The target was an SRPBCC family protein from Gammaproteobacteria.

Target sequence: MTQRLQICETLPLPIDVAFARLADHQRLGAALGVPVKRTRDGEGDVNGLGSVRTIGFRPLEVDETITRFDPPSRIDYRISRGSPLRDHRASIIFSANGNATEVTWNIEFDTTPRLLGPVVNRALGLGLRHALRKIGRSA

Starting antibody Fv, with its heavy (HC) and light (LC) chains each numbered sequentially: VH: EVQLQQSGPELVKPGASVKMSCKASGYTFTDSVIHWNKQSHGKSLEWIGYIIPRFGIPGYNHKFKGKATLTVDKSSSTAYMDVRTLTSEDSAVYYCGRTLPGGEFYWGQGTTLTVSS VL: DVLMTQTPLSLPVSLGDQASISCRSSQTLLPYSGNNYLEWYLQKPGQSPKLLIYKTSNRFSGVPDRFSGSGSGTDFTLKISRVEAEDLGVYYCFQFIGFRGTFGGGTKLEIK

Predicted starting complex, target first:
Amino acid sequence: MTQRLQICETLPLPIDVAFARLADHQRLGAALGVPVKRTRDGEGDVNGLGSVRTIGFRPLEVDETITRFDPPSRIDYRISRGSPLRDHRASIIFSANGNATEVTWNIEFDTTPRLLGPVVNRALGLGLRHALRKIGRSA
Amino acid sequence: EVQLQQSGPELVKPGASVKMSCKASGYTFTDSVIHWNKQSHGKSLEWIGYIIPRFGIPGYNHKFKGKATLTVDKSSSTAYMDVRTLTSEDSAVYYCGRTLPGGEFYWGQGTTLTVSS
Amino acid sequence: DVLMTQTPLSLPVSLGDQASISCRSSQTLLPYSGNNYLEWYLQKPGQSPKLLIYKTSNRFSGVPDRFSGSGSGTDFTLKISRVEAEDLGVYYCFQFIGFRGTFGGGTKLEIK
């Protein structure tokens, strides 16, 4: 059964700043409290199209590849290696709201076993929402 | 050795469509982004779009959206471009290319398309 | 879309001359990482383009040091300190900010 997760947060940041913070692979890792290393540079921007971030420690590393990079409004990515999540796809959508930014983070995936899906969904939802609030509070 | 081998020349009539290929070798096909470019005779290059072979996800220059369709076959390490509703303005050399880490960009040899009545 | 305006369209030179080619973008090419991702290519007759300069100023492997790139924001320059016969051909600038790529119109470097 496909899991769907949508996180909506308003960050007290201008859209270009919100985009820059979430686009930075290492800064996002710091906000999540997990190790993140950029293992392939993107095109047009080191964190842009085709860039890869490696998340975690050996042997539990996950790679994510940026599949769309459309400043200031949208980033898409997918898991490209190392996760039990199947058919994973994600988008981060940015919309200006005055001097603030509405961030909508959509994630879809399957798991094996299927009963793991709701647990992973809840854990991701809590973790990503916390990371967004942390990024929004930073100076 | 990295190579991008493109299909041979095409001579087609207006209104038809054509599918040209770009076969990759010497690297892991799914670890790249493939770009397509158009060059009309005596003119500059135009960027058509990209495709991410691992996922089959294309992105298009708005000028070519609906005109060109980018696909991949991972099992044969081949990228494809379909160009539809051909006119004489579509006569050009079409290049595929890829970027490697560190900025290196490899071009295929080009496919010449001639649209003639 | 980002428009790339290249000047001059034709640049006649004598061998040994310094040559300078300009590329101007319709918007700033500074990506969010702070790097300018502007590339320069040379296309000789009957050949595919070949990369000369990436990230505005970095020479690609095997490119002679008489080639240099500079610029930032909207204005970018390729210089050839002493033109040799092998340098003749058409030069293109290229940018890929976001998910859209744009080439300049080309500059033909040719003998007077």
């Amino acid at each position: 059964m496909t899991q769907r997760l949508q996180i909506c947060e308003t960050l007290p940041l201008p859209i270009d700043v919100a985009f820059a913070r979430l686009a930075d692979h290492q800064r996002l890792g710091a906000a999540l409290g997990v190790p993140v290393k950029r293992t392939r540079d993107g095109e047009g921007d080191v964190n842009g199209l085709g860039s890869v971030r490696t998340i975690g420690f050996r042997p539990l590393e996950v790679d994510e590849t940026i599949t769309r990079f459309d400043p200031p409004s949208r980033i898409d990515y997918r898991i490209s290696r190392g996760s039990p999540l199947r058919d994973h796809r994600a988008s981060i959508i940015f919309s200006a709201n005055g001097n603030a930014t509405e961030v909508t983070w959509n994630i879809e995936f399957d798991t094996t076993p299927r009963l793991l899906g709701p647990v992973v969904n809840r854990a991701l939802g809590l973790g990503l929402r916390h990371a967004l609030r942390k990024i929004g509070r930073s100076a | 050795e990295v190579q991008l081998q493109q299909s041979g020349p095409e001579l087609v009539k207006p209104g038809a469509s054509v599918k040209m290929s770009c076969k990759a070798s010497g690297y892991t096909f799914t670890d790249s982004v493939i770009h397509w470019n158009k060059q009309s005779h005596g003119k500059s290059l135009e960027w058509i779009g990209y495709i991410i072979p691992r996922f089959g996800i294309p992105g298009y220059n708005h000028k070519f959206k609906g005109k060109a369709t980018l696909t991949v076959d991972k099992s044969s390490s081949t990228a494809y471009m379909d160009v539809r509703t051909l006119t004489s303005e579509d006569s050009a050399v079409y290049y595929c290319g890829r970027t490697l880490p560190g900025g290196e960009f490899y071009w295929g040899q080009g496919t010449t398309l001639t649209v003639s009545s | 879309d980002v428009l790339m305006t290249q000047t001059p369209l034709s640049l006649p030179v004598s061998l040994g001359d310094q040559a300078s080619i300009s590329c101007r973008s319709s918007q700033t090419l500074l990506p969010y990482s702070g790097n300018n991702y502007l590339e320069w290519y040379l296309q000789k007759p009957g050949q595919s383009p070949k990369l000369l300069i990436y990230k505005t100023s970095n020479r690609f492997s095997g490119v002679p040091d008489r080639f240099s790139g500079s610029g930032s924001g909207t204005d970018f320059t390729l210089k050839i300190s002493r033109v040799e016969a092998e340098d003749l051909g058409v030069y293109y600038c290229f940018q890929f900010i976001g998910f859209r790529g744009t080439f300049g119109g080309g500059t033909k470097l040719e003998i007077k």

All structures and binding outcomes described here were predicted by computation, not measured.

## Trial 1: LC 37 and 96

LC Y37Q+F96L weakened predicted binding relative to the starting design, the first incumbent. In CDR-L1, LC Y37 had rested on target G44 and D45 and hydrogen-bonded to the V46 backbone, while LC F96 in CDR-L3 had lain against target E43 and L49. Losing both rings may have left this loop poorly supported, but the variant could not be placed reliably.

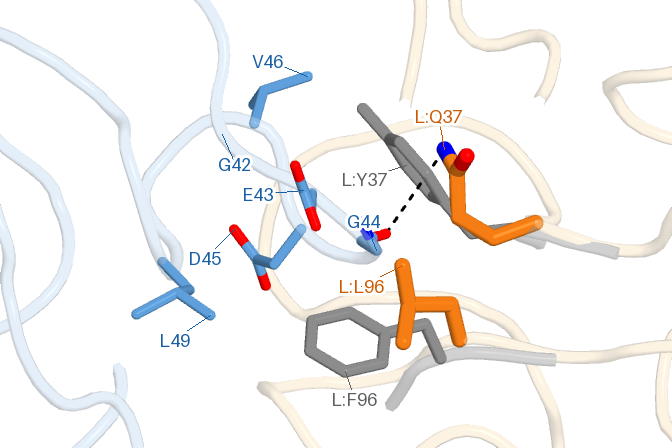
LC Y37Q+F96L by target G42–V46 and L49, with old side chains gray, new ones orange and target residues blue. Here and below, any dashes link polar atoms that lie close in one sampled model; the discussion ignores those that don't recur across predictions.

## Trial 2: HC 55 and LC 99

With HC F55Q + LC F99H, predicted binding was weaker. HC F55 in CDR-H2 had covered target strand residues T65, T67, R78 and S80. LC F99 had touched target D70 and shared a backbone hydrogen bond with F69. The polar replacements perhaps packed less well, though their contacts were uncertain.

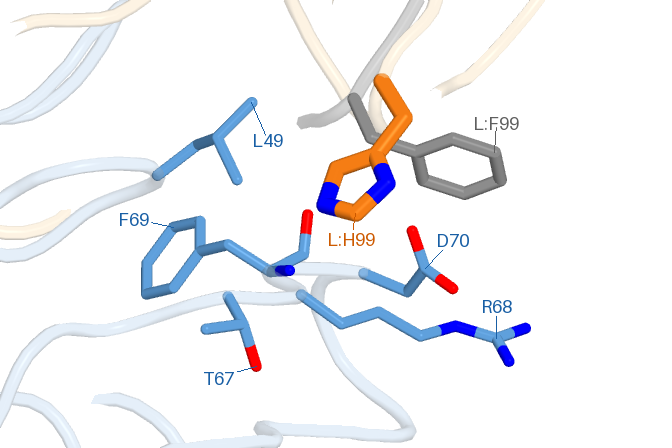
LC F99H near target R68, F69 and D70.

## Trial 3: HC 50 and LC 37

HC Y50E + LC Y37F gave weaker predicted binding. Both swaps removed hydroxyls that had bonded to the target backbone, at T67 and V46 respectively. Glutamate also put a charge where a ring had met target L49. No dependable pose emerged to separate these effects.

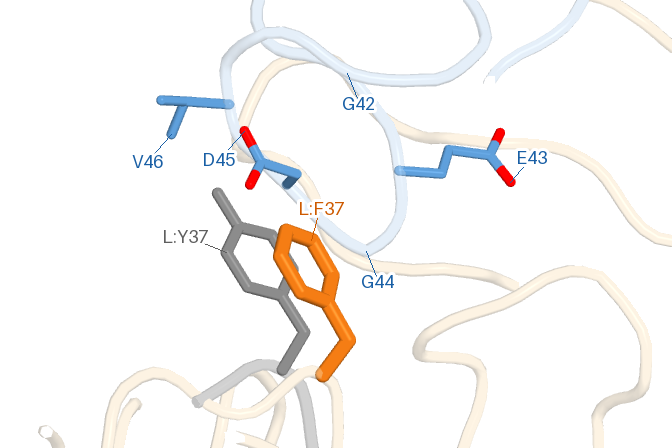
LC Y37F overlaid on the earlier design's pose, beside target G42–V46.

## Trial 4: LC 32 and 37

Predicted binding weakened with LC Y32F+Y37H. LC Y32 had nestled among target D16, F19, A20 and P71, hydrogen-bonding to D16. Phenylalanine could not make that bond, and histidine offered the target loop a smaller ring. Either might have mattered, but the variant's placement was unresolved.

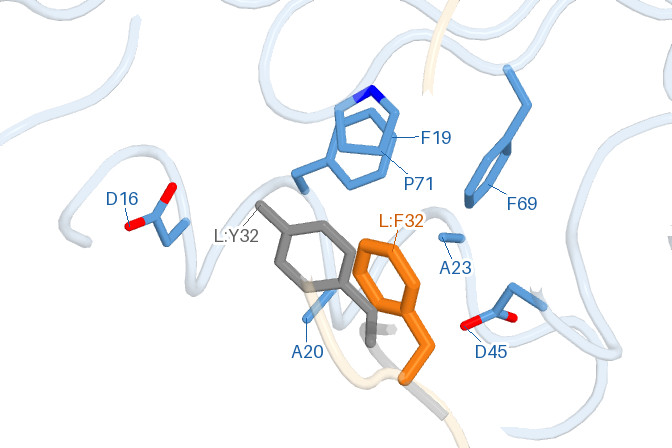
LC Y32F among target D16, F19, A20 and P71.

## Trial 5: HC 50 and LC 96

HC Y50R + LC F96I made predicted binding far weaker. Both original rings had leaned on target L49, so the pair probably stripped that leucine of its aromatic cover. Without a trustworthy pose, this remained an inference.

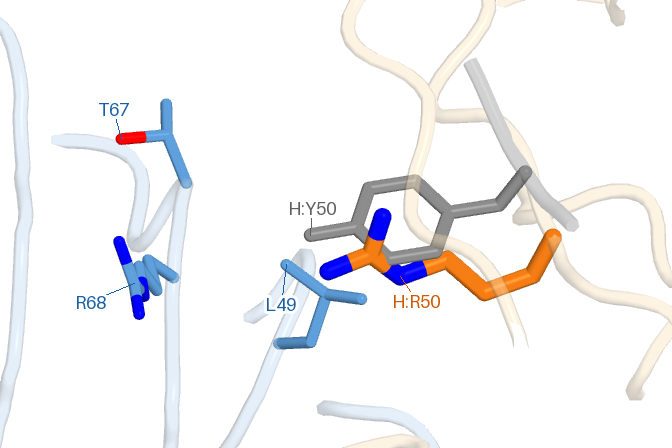
HC Y50R beside target L49, T67 and R68.

## Trial 6: HC 55 and LC 35

For HC F55Y + LC N35M, the prediction was weaker binding. The first swap added a hydroxyl to the ring lying on the target strands, and the second replaced a CDR-L1 residue that only grazed target V46. The new contacts could not be established, and the starting design remained the incumbent.

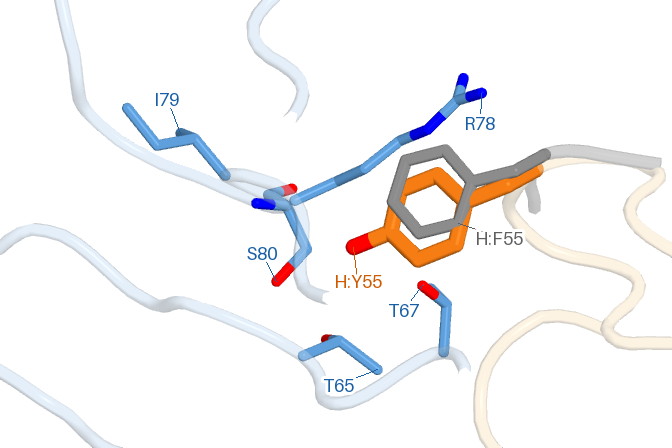
HC F55Y superimposed on the earlier design's pose, with target T65, T67, R78 and S80.

## Trial 7: HC 33

HC V33T strengthened predicted binding and was carried forward. This CDR-H1 valine had simply pressed against target E43, whereas threonine, similar in size, hydrogen-bonded to it. Giving the carboxylate another polar partner apparently outweighed the loss of a salt bridge between HC D31 and target R40.

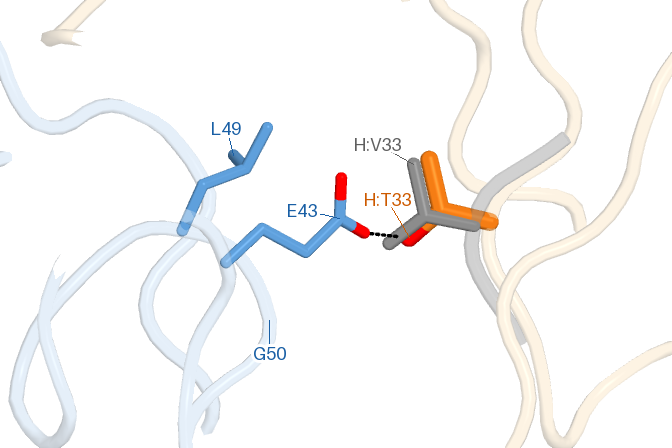
HC V33T with target E43, L49 and G50.

## Trial 8: LC 37 and 99

LC Y37F+F99M produced far stronger predicted binding, and both swaps were kept. In the incumbent's model, LC Y37 no longer bonded to the target V46 backbone, so its hydroxyl may have been dispensable. Phenylalanine retained target G44 and D45 and added packing on V46. LC M99 lay against target D70, whereas LC F99 had by then rested on target R68. LC I97 lost contact with target P71. Neither swap could be credited alone.

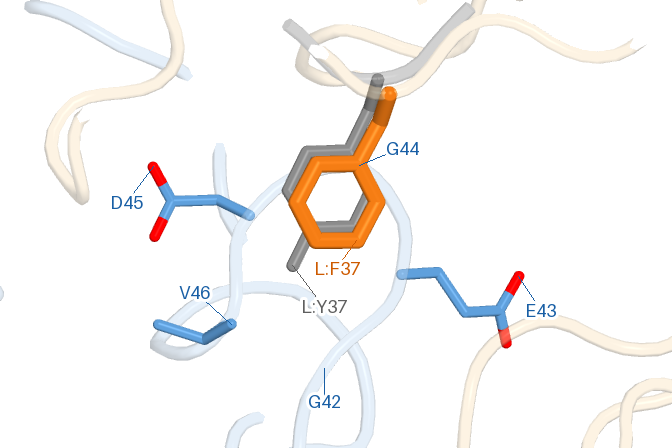
LC Y37F against target G44, D45 and V46.

## Trial 9: HC 32 and 101

Predicted binding was much weaker after HC S32Q+P101E. The original residues, in CDR-H1 and CDR-H3, had brushed target R40, and neither replacement held a steady target contact, although LC M99 gained one with target F69. Such small changes hardly explained the drop. Losing proline's rigidity or adding negative charge near an acidic loop may have contributed.

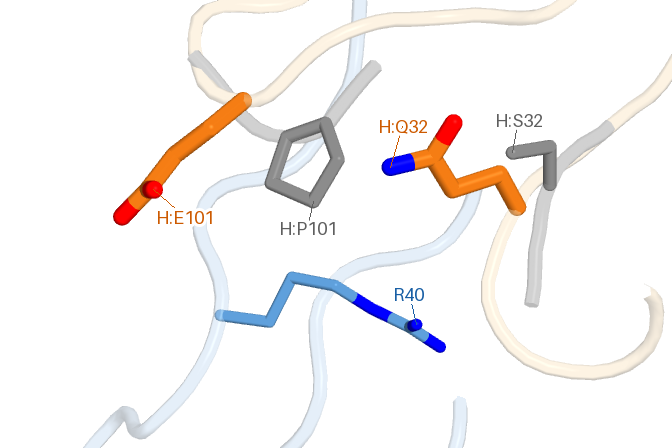
HC S32Q+P101E near target R40.

## Trial 10: HC 101 and LC 37

HC P101Q + LC F37Y left predicted binding essentially unchanged, and the incumbent stayed. Glutamine met target R40 more fully than proline had, while tyrosine kept the contacts with target G44–V46 and added E43. Unless the swaps offset each other, either ring suited LC 37.

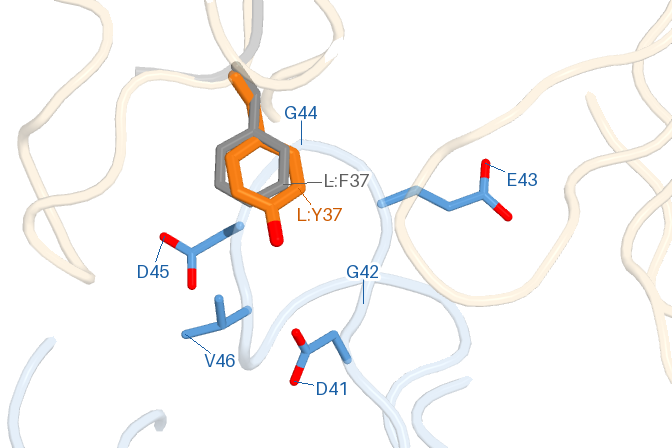
LC F37Y alongside target D41–V46.

## Trial 11: LC 37 and 96

Far weaker predicted binding followed LC F37H+F96W. Histidine touched target G44 and bonded to its backbone but gave up D45 and V46, while tryptophan still met target E43 and L49. Packing also disappeared between LC P31 and target D45, and between LC Y32 and target D16, suggesting that CDR-L1 had loosened despite the new bond.

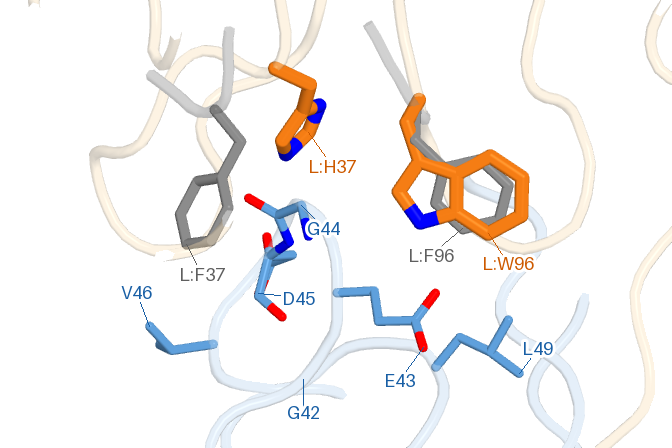
LC F37H+F96W with target G42–V46 and L49.

## Trial 12: LC 33 and 37

LC S33N+F37Y greatly weakened predicted binding. LC S33 had touched target V46 and bonded through its own backbone to target D45. Asparagine bonded to D45 differently, and LC Y32 lost its backbone bond and LC P31 its packing to the same aspartate. Tyrosine gained a bond to the target V46 backbone, and LC I97 regained target P71. Since tyrosine had seemed tolerable in trial 10, asparagine was the likelier cause.

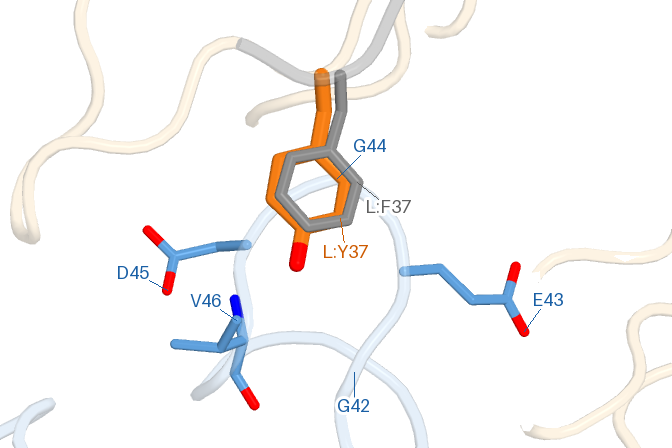
LC F37Y next to target G44, D45 and V46.

## Trial 13: HC 28 and LC 35

With HC T28S + LC N35K, predicted binding grew stronger, making this the incumbent. HC 28 in CDR-H1 had no lasting target contact before or after, and lysine, like asparagine, only skimmed target V46. The contacts did not explain the gain, though longer-range attraction between lysine and the acidic loop was plausible.

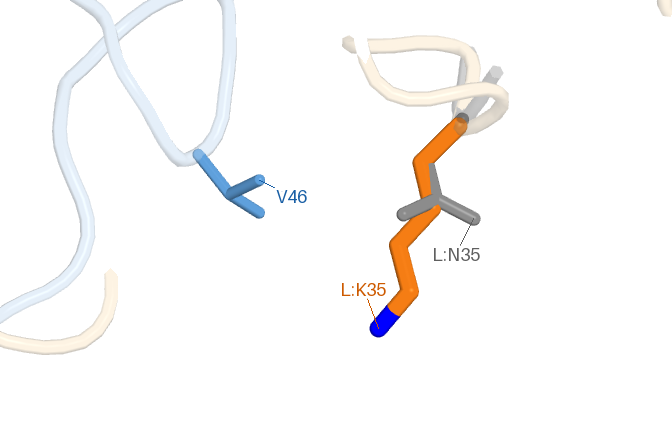
LC N35K near target V46.

## Trial 14: HC 50

HC Y50F led to weaker predicted binding. The ring still lay on target L49, but the hydrogen bond to the target T67 backbone was gone. Elsewhere, HC T33 gained packing on target E43, and LC M99 traded target D70 for L49 and R68. Because only a hydroxyl was removed, its bond was the most likely explanation.

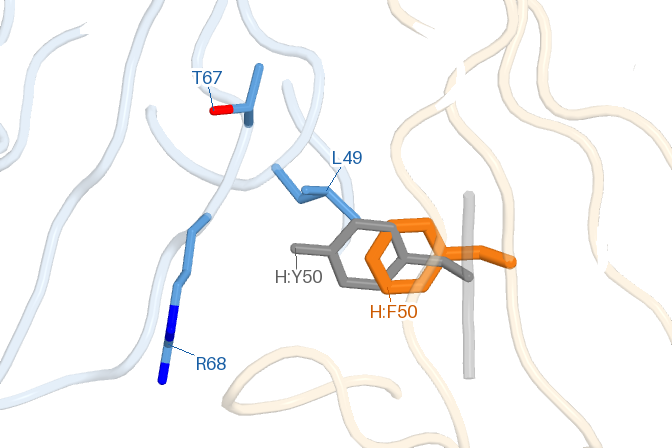
HC Y50F by target L49, T67 and R68.

## Trial 15: LC 33 and 37

Under LC S33N+F37L, predicted binding became far weaker. Asparagine lost the backbone bond to target D45 and scarcely reached that residue, while leucine kept target G44 but not D45 or V46. LC Y32 also lost its bond to target D16, and HC P101 its contact with target R40. Both swaps may have unsettled CDR-L1.

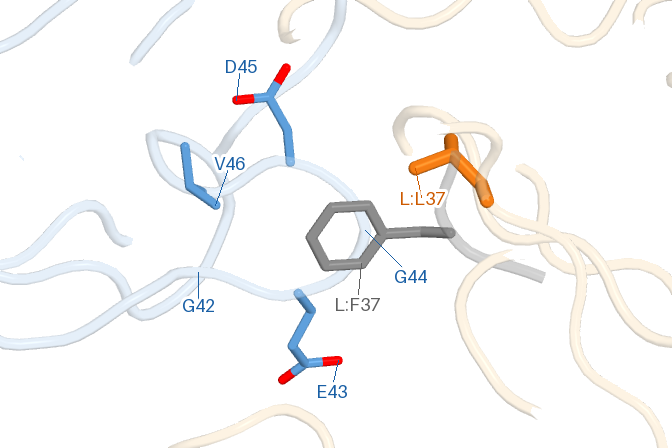
LC F37L facing target G42–V46.

## The resulting design

The best design came from trial 13 and carried HC T28S+V33T and LC N35K+Y37F+F99M. Its predicted binding was far stronger than the start's, and its interface was modelled with confidence.

Final sequence: VH: EVQLQQSGPELVKPGASVKMSCKASGYSFTDSTIHWNKQSHGKSLEWIGYIIPRFGIPGYNHKFKGKATLTVDKSSSTAYMDVRTLTSEDSAVYYCGRTLPGGEFYWGQGTTLTVSS VL: DVLMTQTPLSLPVSLGDQASISCRSSQTLLPYSGKNFLEWYLQKPGQSPKLLIYKTSNRFSGVPDRFSGSGSGTDFTLKISRVEAEDLGVYYCFQFIGMRGTFGGGTKLEIK

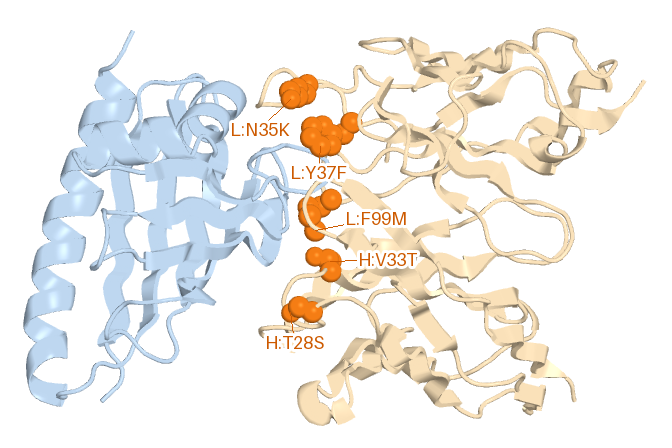
The whole final complex, with the target pale blue, the binder pale orange and side chains that differ from the start as orange spheres.

## What the predictions favored

The predictions favored polar partners for the target's acidic loop, flanked by aromatic rings. Target E43 took hydrogen bonds from HC T33, H35 and T99, with HC V33T the only gain isolated to one swap. Target D45 was held by the backbone of LC Y32 and S33. Phenylalanine, or probably tyrosine, suited LC 37 over target G44–V46, and LC F96 covered target E43 and L49.

Around that loop, the models preferred tyrosine at HC 50 for its ring and hydroxyl, and retained HC F55 on the target strands and LC Y32 against the helix. LC M99 and K35 each arrived in a favorable pair. Salt bridges from LC K55 to target D41 and LC R100 to target D70 suggested a taste for positive charge, though neither position was varied.

The clearest thing to avoid was losing the HC 50 hydroxyl. On the less certain evidence of paired swaps, the predictions also disfavored charge at HC 50, asparagine at LC 33, glutamine, histidine or leucine at LC 37, HC S32Q+P101E, and the replacements tried for HC F55, LC Y32 and LC F96.